The binder, an antibody Fv, covers a patch of strands and adjoining loops on cytochrome c oxidase subunit 2, where acidic side chains mix with lysines, histidines and a few hydrophobic residues.

Target sequence: MKSRKWSAACGLAVIFLFANTTSSRAQDPEPKVIEIHAKKFAYEPAEITLHKGETYKLHLTSDDSPHSLRINALNLNAKMKAGEFNDVLLTPDQVGDFKADCGVYCGAGHKTMSMTVHVIQ

Starting design: VH: EVQLVESGPALVKPTQTLTLTCSFSGFSLGESFTRVSWIRQPPGKALEWLALIRTFAGDSYITYSSSLKTRLTISKDTSKSQVVLTMTNMDPVDTATYYCARISLLADLSKRRFDLWGRGTLVTVSS VL: QPVLTQPPSASGTPGQRVTISCSGSSSYIGYFGVSWYQQVPGTAPKLLIYGNNERPSGVPDRFSGSKSATSASLAISGLQSEDEADYYCAAADSSNSNKMVFGGGTKLTVL

Co-folded model of the target and the binder:
């Protein structure tokens, strides 16, 4: 007298396709970082050279009052504040020499405040 | 030749103010993106960053270590090619070799580095 | 505790490959890149690697660097007795790029 009480709990083998991304965990290339400071009435650096189609991280701050980095031709107007950094990405889409200026009134020299951005192939 | 040389007292007493001078040649703090730091190292211990000074259109801009900023003052003397660090209220735990170092000038700041170091100067804080 | 964590020691025999790790948050390790410094006892630190994996002129190609999201590594292949030194990683504070931090250092012994 032996009753076989056995529920065959054959667990459904749910084959989760873990997409082991063969792209691996190798880090994507980090964008080059360009640090830019503003003050009344200048940018540091006063000029930069970028490659068309390359992505840059602009690391922006002010050493005094609020300013901005405005590059109308590259569709950028980013805030620059004292005591913090503002990170913005820029991928220039056209070759040329562009003027960056301040898009926030910052005083008497505001209109002369500029930076040159060279975009090359 | 490009170099930095630290100078100052070898011995200070507790509570005294330390003054260190970094004299440099072959470059100028007036140059855009030039940055100089002070770094210390207690005997047998790790490097500790203290302060940074940079020049932007003739003006100086300074950053201090958060834990030590109430005790530190950094300044420059462009005519003497010097950077000066002062540290108040010295204590025996401040015994260390003090270095000055230059941060490289690069458009791609993702590659920021200390590319030039002084030899260091040992400061002992003891009664 | 340091923002960048290194093992306090490492060792190898001549000719071997040794790696030294530097662990930290992605806001430090990946932000401005990692640099590495060699310090022979009694001397100033010397730059070995910058930008995670670049060697300055005059540094032998047996020194190399790499990184992942939260870790950087210094590798020394063909280990030599003169490589016995302290090694430090460094990175910038992501909340203030003018603040630098160093790892706790690794003492490398060549057996």
């Amino acid at each position: 007298m032996k009753s076989r009480k056995w529920s065959a709990a054959c667990g459904l083998a749910v084959i989760f396709l873990f997409a082991n991304t063969t792209s691996s965990r190798a880090q994507d290339p980090e964008p080059k970082v360009i640090e830019i400071h503003a003050k009344k009435f200048a940018y540091e650096p006063a000029e930069i050279t970028l490659h068309k189609g390359e992505t840059y991280k602009l690391h922006l701050t002010s050493d005094d009052s609020p300013h901005s980095l405005r590059i109308n031709a590259l569709n950028l107007n980013a805030k620059m504040k004292a005591g913090e950094f503002n990170d913005v990405l820029l991928t220039p889409d056209q070759v040329g020499d562009f003027k960056a200026d301040c898009g926030v009134y910052c005083g008497a020299g505001h209109k002369t405040m500029s930076m040159t951005v060279h975009v090359i192939q | 030749e490009v170099q930095l040389v630290e100078s100052g007292p070898a011995l200070v007493k507790p509570t005294q103010t330390l003054t260190l001078t970094c004299s440099f040649s072959g470059f100028s703090l007036g140059e855009s993106f030039t940055r100089v730091s002070w770094i210390r190292q207690p005997p047998g211990k790790a490097l500790e960053w203290l302060a940074l000074i940079r020049t932007f259109a003739g003006d100086s801009y300074i950053t201090y270590s958060s834990s030590l900023k109430t005790r530190l003052t950094i300044s420059k003397d462009t005519s003497k090619s010097q950077v000066v660090l002062t540290m108040t209220n010295m204590d025996p735990v401040d015994t260390a070799t003090y270095y000055c170092a230059r941060i490289s000038l690069l458009a791609d700041l993702s590659k920021r580095r200390f590319d030039l170091w002084g030899r260091g100067t040992l400061v002992t804080v003891s009664s | 505790q340091p923002v960048l964590t290194q093992p306090p020691s490492a060792s190898g025999t001549p000719g071997q490959r040794v790696t030294i790790s530097c662990s930290g948050s992605s806001s430090y390790i990946g932000y401005f890149g990692v640099s590495w410094y060699q310090q022979v006892p009694g001397t100033a630190p010397k730059l070995l690697i910058y930008g995670n994996n670049e060697r300055p002129s005059g540094v032998p190609d047996r020194f190399s660097g790499s990184k992942s999201a939260t870790s950087a590594s210094l590798a020394i292949s063909g280990l030599q007795s003169e490589d016995e030194a302290d090694y430090y990683c460094a990175a910038a504070d992501s909340s203030n790029s003018n603040k630098m931090v160093f790892g706790g250092g690794t003492k490398l012994t060549v057996l």

All structures and effects here are computed by a predictive model, and none is measured in a lab. Numbering runs sequentially along each chain.

## Candidate 1: CDR-L3

Light-chain S94 only grazes target H59. What does the mutation S94T do?

It is predicted to be tolerated, and the parent sequence, the best design so far, is unchanged. Threonine also just brushes H59, so its extra methyl group probably has little to act on.

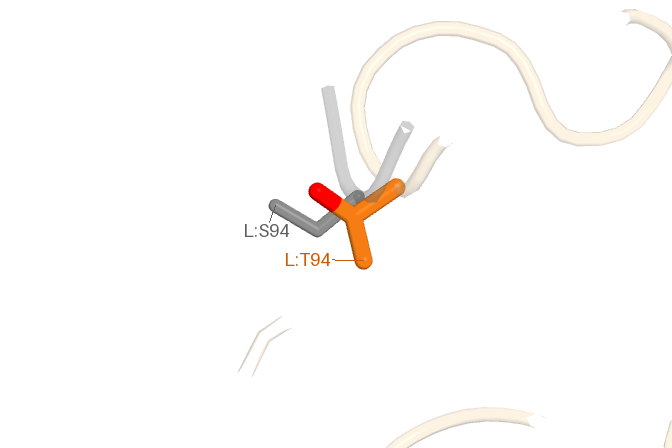
Light-chain S94T is shown with the old side chain gray and the new one orange; target residues, otherwise blue, are too distant to be drawn. Here and below, any dashes link polar atoms that lie close in one sampled model; a bond that most other predictions lack is treated as absent in the text.

## Candidate 2: CDR-H2

Heavy-chain F56 nestles among target H37, A38, K39, A42, Y43 and E44, with a backbone hydrogen bond to K39. How does F56Y fare?

The mutation is predicted to be severely damaging and is dropped. No reliable binding pose emerges. Tyrosine adds only a hydroxyl, which suggests a snug site with no room or partner for that group.

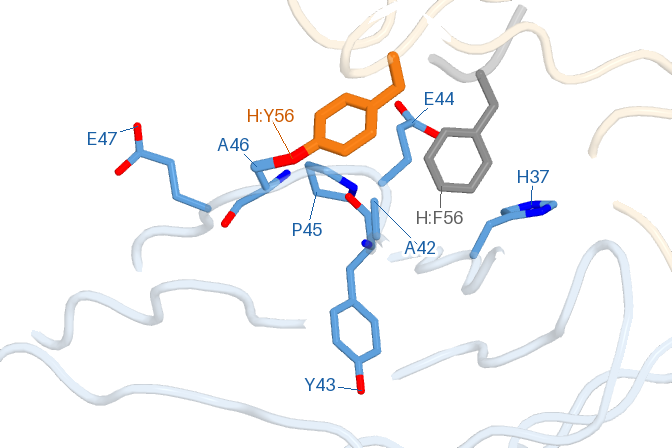
Heavy-chain F56Y is shown with target residues including H37, A42, Y43 and E44.

## Candidate 3: CDR-H2

Heavy-chain R54 forms salt bridges with target E44 and D63, and both rests against and hydrogen-bonds to H37. What follows from R54S?

Binding is predicted to weaken greatly, so arginine stays. The antibody can no longer be placed with confidence. Serine, short and neutral, presumably cannot span the acidic side chains or offset their charge.

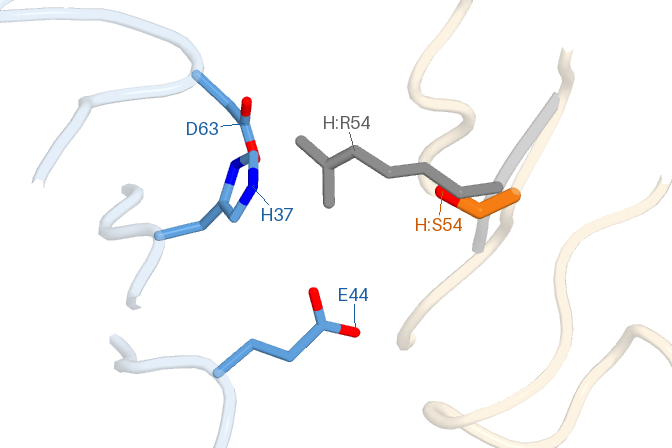
Heavy-chain R54S is overlaid on the earlier pose, beside target H37, E44 and D63.

## Candidate 4: CDR-H2 and CDR-H3

Heavy-chain F56 occupies the site between target H37 and E44, and heavy-chain Y61 leans on target D63. Heavy-chain L109 touches target E35 and hydrogen-bonds to V33, backbone to backbone. What do F56M, Y61N and L109I do together?

The combination is predicted to be highly damaging and is discarded. No trustworthy pose is found. Losing the aromatic ring at position 56 is a plausible cause, but the mutations cannot be judged separately.

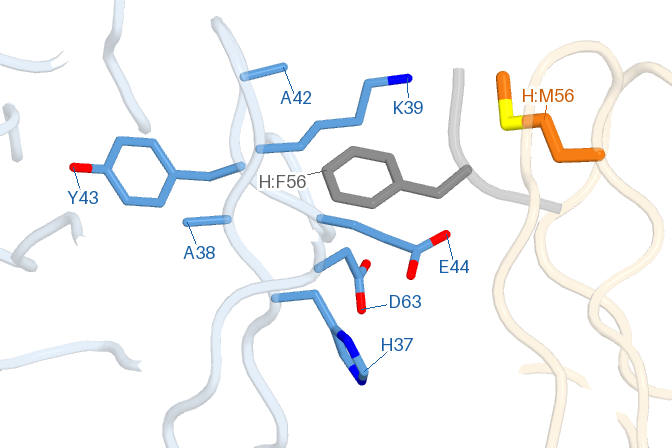
Heavy-chain F56M is overlaid on the earlier pose, among target residues including H37, K39, Y43 and E44.

## Candidate 5: CDR-H3

Heavy-chain S110 scarcely reaches target V33. What is the effect of S110R?

It is predicted to strengthen binding and enters the parent sequence. Arginine lies along target K32 and V33 and hydrogen-bonds to the E30 backbone, while light-chain N96 gains contact with target F85. The long side chain likely supplies both a packing surface and a hydrogen-bond donor at a distance serine cannot cover.

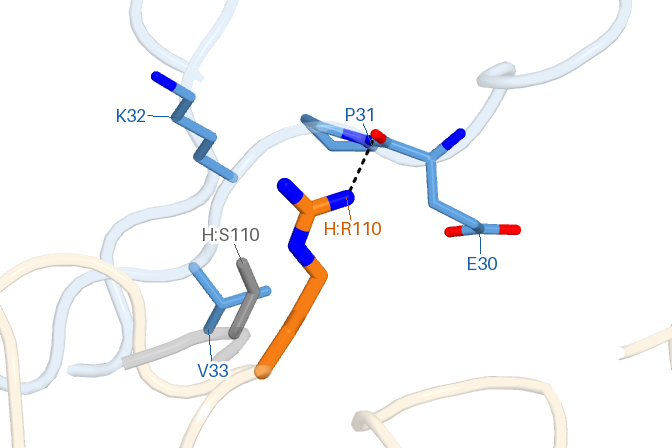
Heavy-chain S110R is shown with target E30, P31, K32 and V33.

## Candidate 6: CDR-H3 and CDR-L1

Heavy-chain R110 engages target E30, K32 and V33. Light-chain G30 has no lasting contact, and light-chain F32 rests on target V33 and H59. How do R110Q, G30N and F32M fare?

Together they are predicted to be damaging, and the parent sequence stands. Light-chain N30 reaches target E30, but light-chain M32 has no stable contact. Heavy-chain Q110 only skims target P31, and heavy-chain D108 loses a hydrogen bond to the target V33 backbone. The losses seem to outweigh the gain, though no single mutation can be blamed.

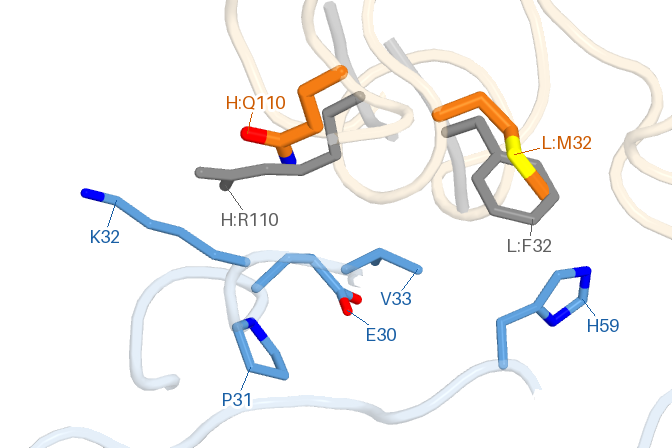
Heavy-chain R110Q and light-chain F32M are shown with target E30 to V33 and H59.

## Candidate 7: CDR-H3 and CDR-L3

Heavy-chain R110 bonds to the target E30 backbone. Light-chain S95 brushes target F85, and light-chain S97 hydrogen-bonds to target E35 and H59. What happens with R110K, S95R and S97P?

This candidate is predicted to weaken binding and is set aside. The lysine still touches target V33 but bonds to the P31 backbone instead, and the new arginine only grazes F85. Proline sits against H59 and F85, while light-chain N96 loses its F85 contact. Lysine's smaller tip and proline's lack of a hydroxyl may both contribute.

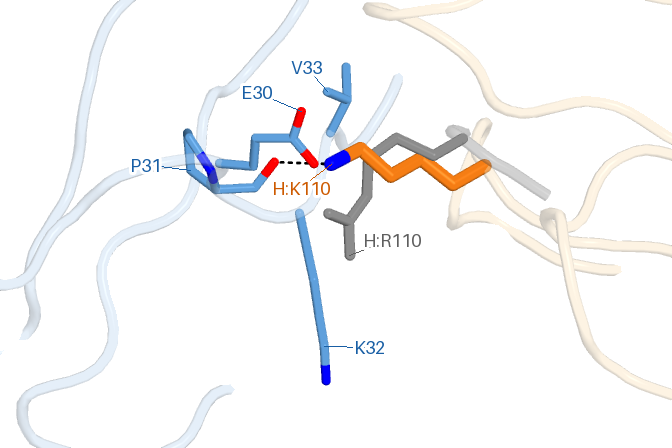
Heavy-chain R110K is shown with target E30, P31, K32 and V33.

## Candidate 8: CDR-H1

Heavy-chain F33 rests on target P45. What does F33M bring?

The mutation is predicted to be advantageous and is carried forward. Methionine covers target E44 as well as P45, perhaps because a flexible chain follows this surface better than a rigid ring.

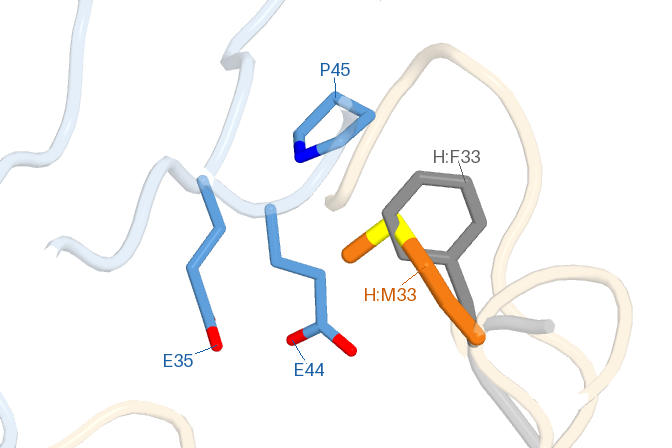
Heavy-chain F33M is shown with target E35, E44 and P45.

## Candidate 9: CDR-H2 and CDR-H3

Heavy-chain Y61 touches target K39 and D63, hydrogen-bonding to K39. Heavy-chain L109 bonds to the target V33 backbone and contacts V33, E35 and H59. Heavy-chain R112 forms a salt bridge with target E35. What comes of Y61G, L109G and R112H?

They are predicted to weaken binding sharply, and none is kept. The pose becomes uncertain. Glycines remove packing and loosen loops, and histidine is mostly uncharged, so several losses may add up.

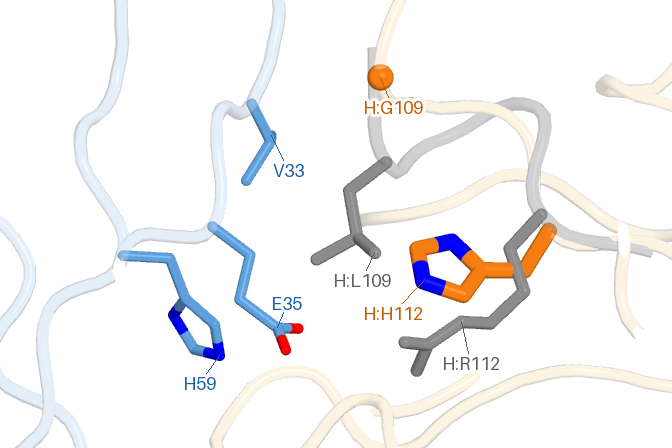
Heavy-chain L109G and R112H are overlaid on the earlier pose, near target V33, E35 and H59.

## Candidate 10: CDR-H3 and CDR-L3

Heavy-chain L106 has no consistent contact, heavy-chain L109 lies against target V33, E35 and H59, and light-chain N96 touches target F85. How do L106Q, L109A and N96S fare?

The set is predicted to be advantageous and joins the parent sequence. Alanine keeps the backbone bond and packing with target V33 but gives up E35 and H59. Glutamine remains unengaged, the new serine only brushes F85, and light-chain S97 loses its bond to target H59. These thinner contacts do not explain the gain, but they suggest that leucine's bulk is dispensable at position 109.

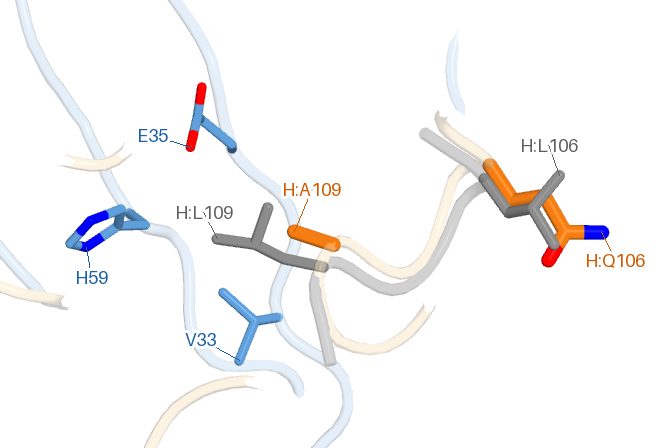
Heavy-chain L109A and L106Q are shown with target V33, E35 and H59.

## Candidate 11: CDR-H2

Heavy-chain Y61 leans on target D63. What is the effect of Y61D?

It is predicted to be severely damaging, so tyrosine remains. Aspartate puts a negative charge close to D63, making repulsion the likely cause. Heavy-chain R35 also shifts its salt bridge from target E35 to E44, and heavy-chain M33 loses contact with E44.

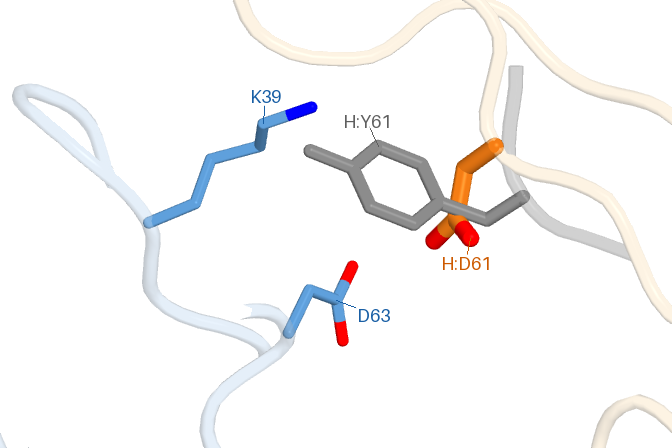
Heavy-chain Y61D is shown with target K39 and D63.

## Candidate 12: CDR-H2 and CDR-H3

Heavy-chain T55 skims target E44, and heavy-chain L105 makes no sustained contact. What do T55G and L105Y do?

The pair is predicted to strengthen binding and is adopted. Glycine and tyrosine only graze target E44 and E35 respectively, but heavy-chain A57 gains a backbone hydrogen bond to target K39. A small loop adjustment may be responsible, arising from either mutation or both.

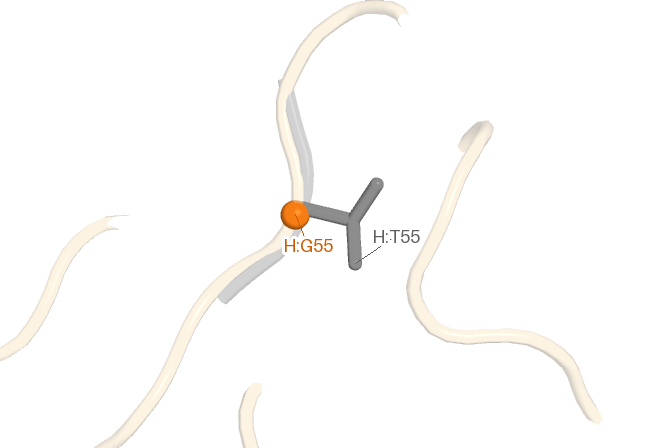
Heavy-chain T55G is shown, with no target residue near enough to be drawn.

## Candidate 13: CDR-H1 and CDR-H2

Heavy-chain R35 forms a salt bridge with target E35, and heavy-chain Y61 touches target D63. What follows from R35Y and Y61L?

Binding is predicted to weaken, and the parent sequence is retained. The new tyrosine finds no stable partner, while leucine presses against target H37, E44 and D63. Heavy-chain R54 loses its hold on H37 and D63, possibly crowded out by the leucine. New backbone hydrogen bonds, from heavy-chain S60 to target K39 and light-chain S94 to target H59, apparently do not make up for the lost salt bridges.

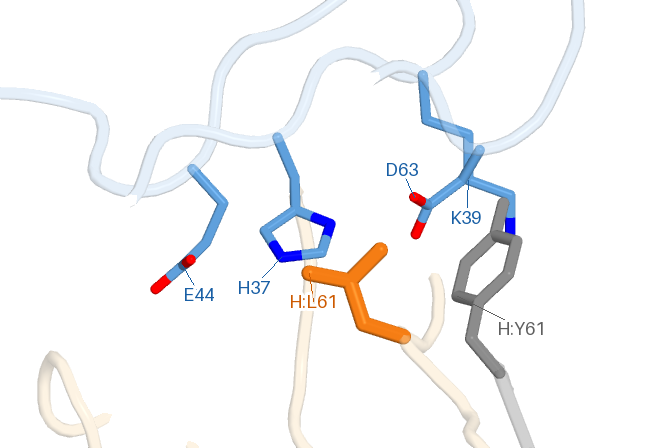
Heavy-chain Y61L is shown with target H37, K39, E44 and D63.

## Candidate 14: CDR-H2 and CDR-L1

Heavy-chain G55 brushes target E44. Light-chain Y31 contacts target V33, K57, H59 and D87, hydrogen-bonding to H59 and D87, and light-chain F32 rests on H59. How do G55T, Y31H and F32S fare?

They are predicted to be advantageous and enter the parent sequence. The restored threonine skims target E44, histidine only grazes V33 and K57, and serine has no lasting contact. Heavy-chain A57 loses its bond to target K39, while heavy-chain R110 gains one to the target P31 backbone. Smaller light-chain residues may let CDR-H3 settle better, but the contacts do not clearly explain the result.

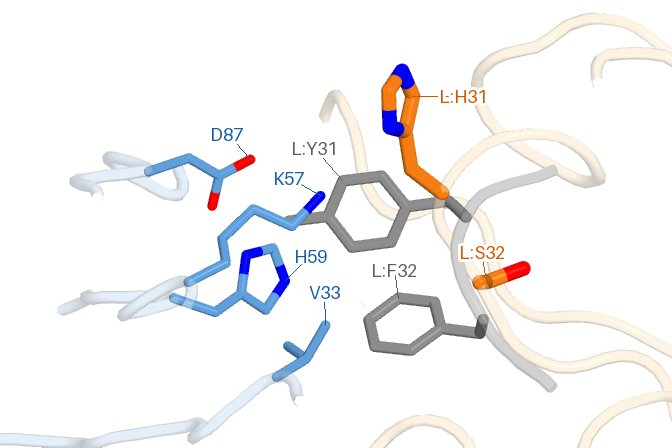
Light-chain Y31H and F32S are shown with target V33, K57, H59 and D87.

## Candidate 15: CDR-H3

Heavy-chain R110 hydrogen-bonds to the backbones of target E30 and P31 and lies along K32 and V33. What does R110K do on its own?

It is predicted to weaken binding greatly and is not kept. Lysine retains target P31 and V33 but loses E30 and K32, and heavy-chain Y61 loses contact with target K39. Since the charge is unchanged, arginine's broad, hydrogen-bonding guanidinium group is probably what matters.

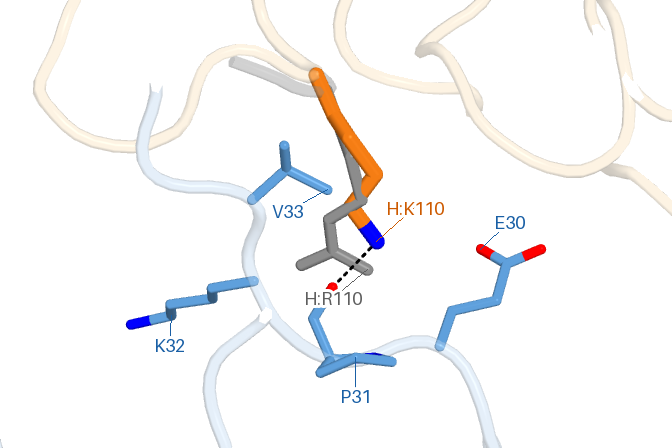
Heavy-chain R110K is shown beside target E30, P31, K32 and V33.

## The resulting design

The best design is candidate 14, predicted to bind far better than the start. It carries heavy-chain F33M, L105Y, L106Q, L109A and S110R, and light-chain Y31H, F32S and N96S.

Final design: VH: EVQLVESGPALVKPTQTLTLTCSFSGFSLGESMTRVSWIRQPPGKALEWLALIRTFAGDSYITYSSSLKTRLTISKDTSKSQVVLTMTNMDPVDTATYYCARISYQADARKRRFDLWGRGTLVTVSS VL: QPVLTQPPSASGTPGQRVTISCSGSSSYIGHSGVSWYQQVPGTAPKLLIYGNNERPSGVPDRFSGSKSATSASLAISGLQSEDEADYYCAAADSSSSNKMVFGGGTKLTVL

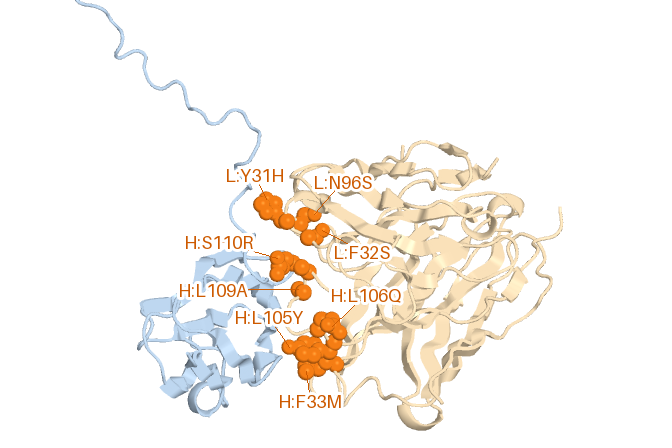
The whole final complex is shown with the target pale blue, the binder pale orange and side chains that differ from the start as orange spheres.

## What this target wants

The predictions favor an interface carried by the heavy chain, with arginines facing the target's acids: heavy-chain R54 at target E44 and D63, and heavy-chain R35 and R112 at target E35, although those two are changed only alongside other mutations. They also favor heavy-chain R110 along the target backbone at E30 and P31.

For packing, they favor phenylalanine at heavy-chain 56, flexible methionine at 33 and tyrosine at 61. Alanine suffices at heavy-chain 109, where the backbone bonds to target V33. The large aromatics at light-chain 31 and 32 appear dispensable.

The predictions argue against placing a negative charge beside target D63, cutting back heavy-chain R54, or treating heavy-chain F56Y and R110K as safe because they look conservative.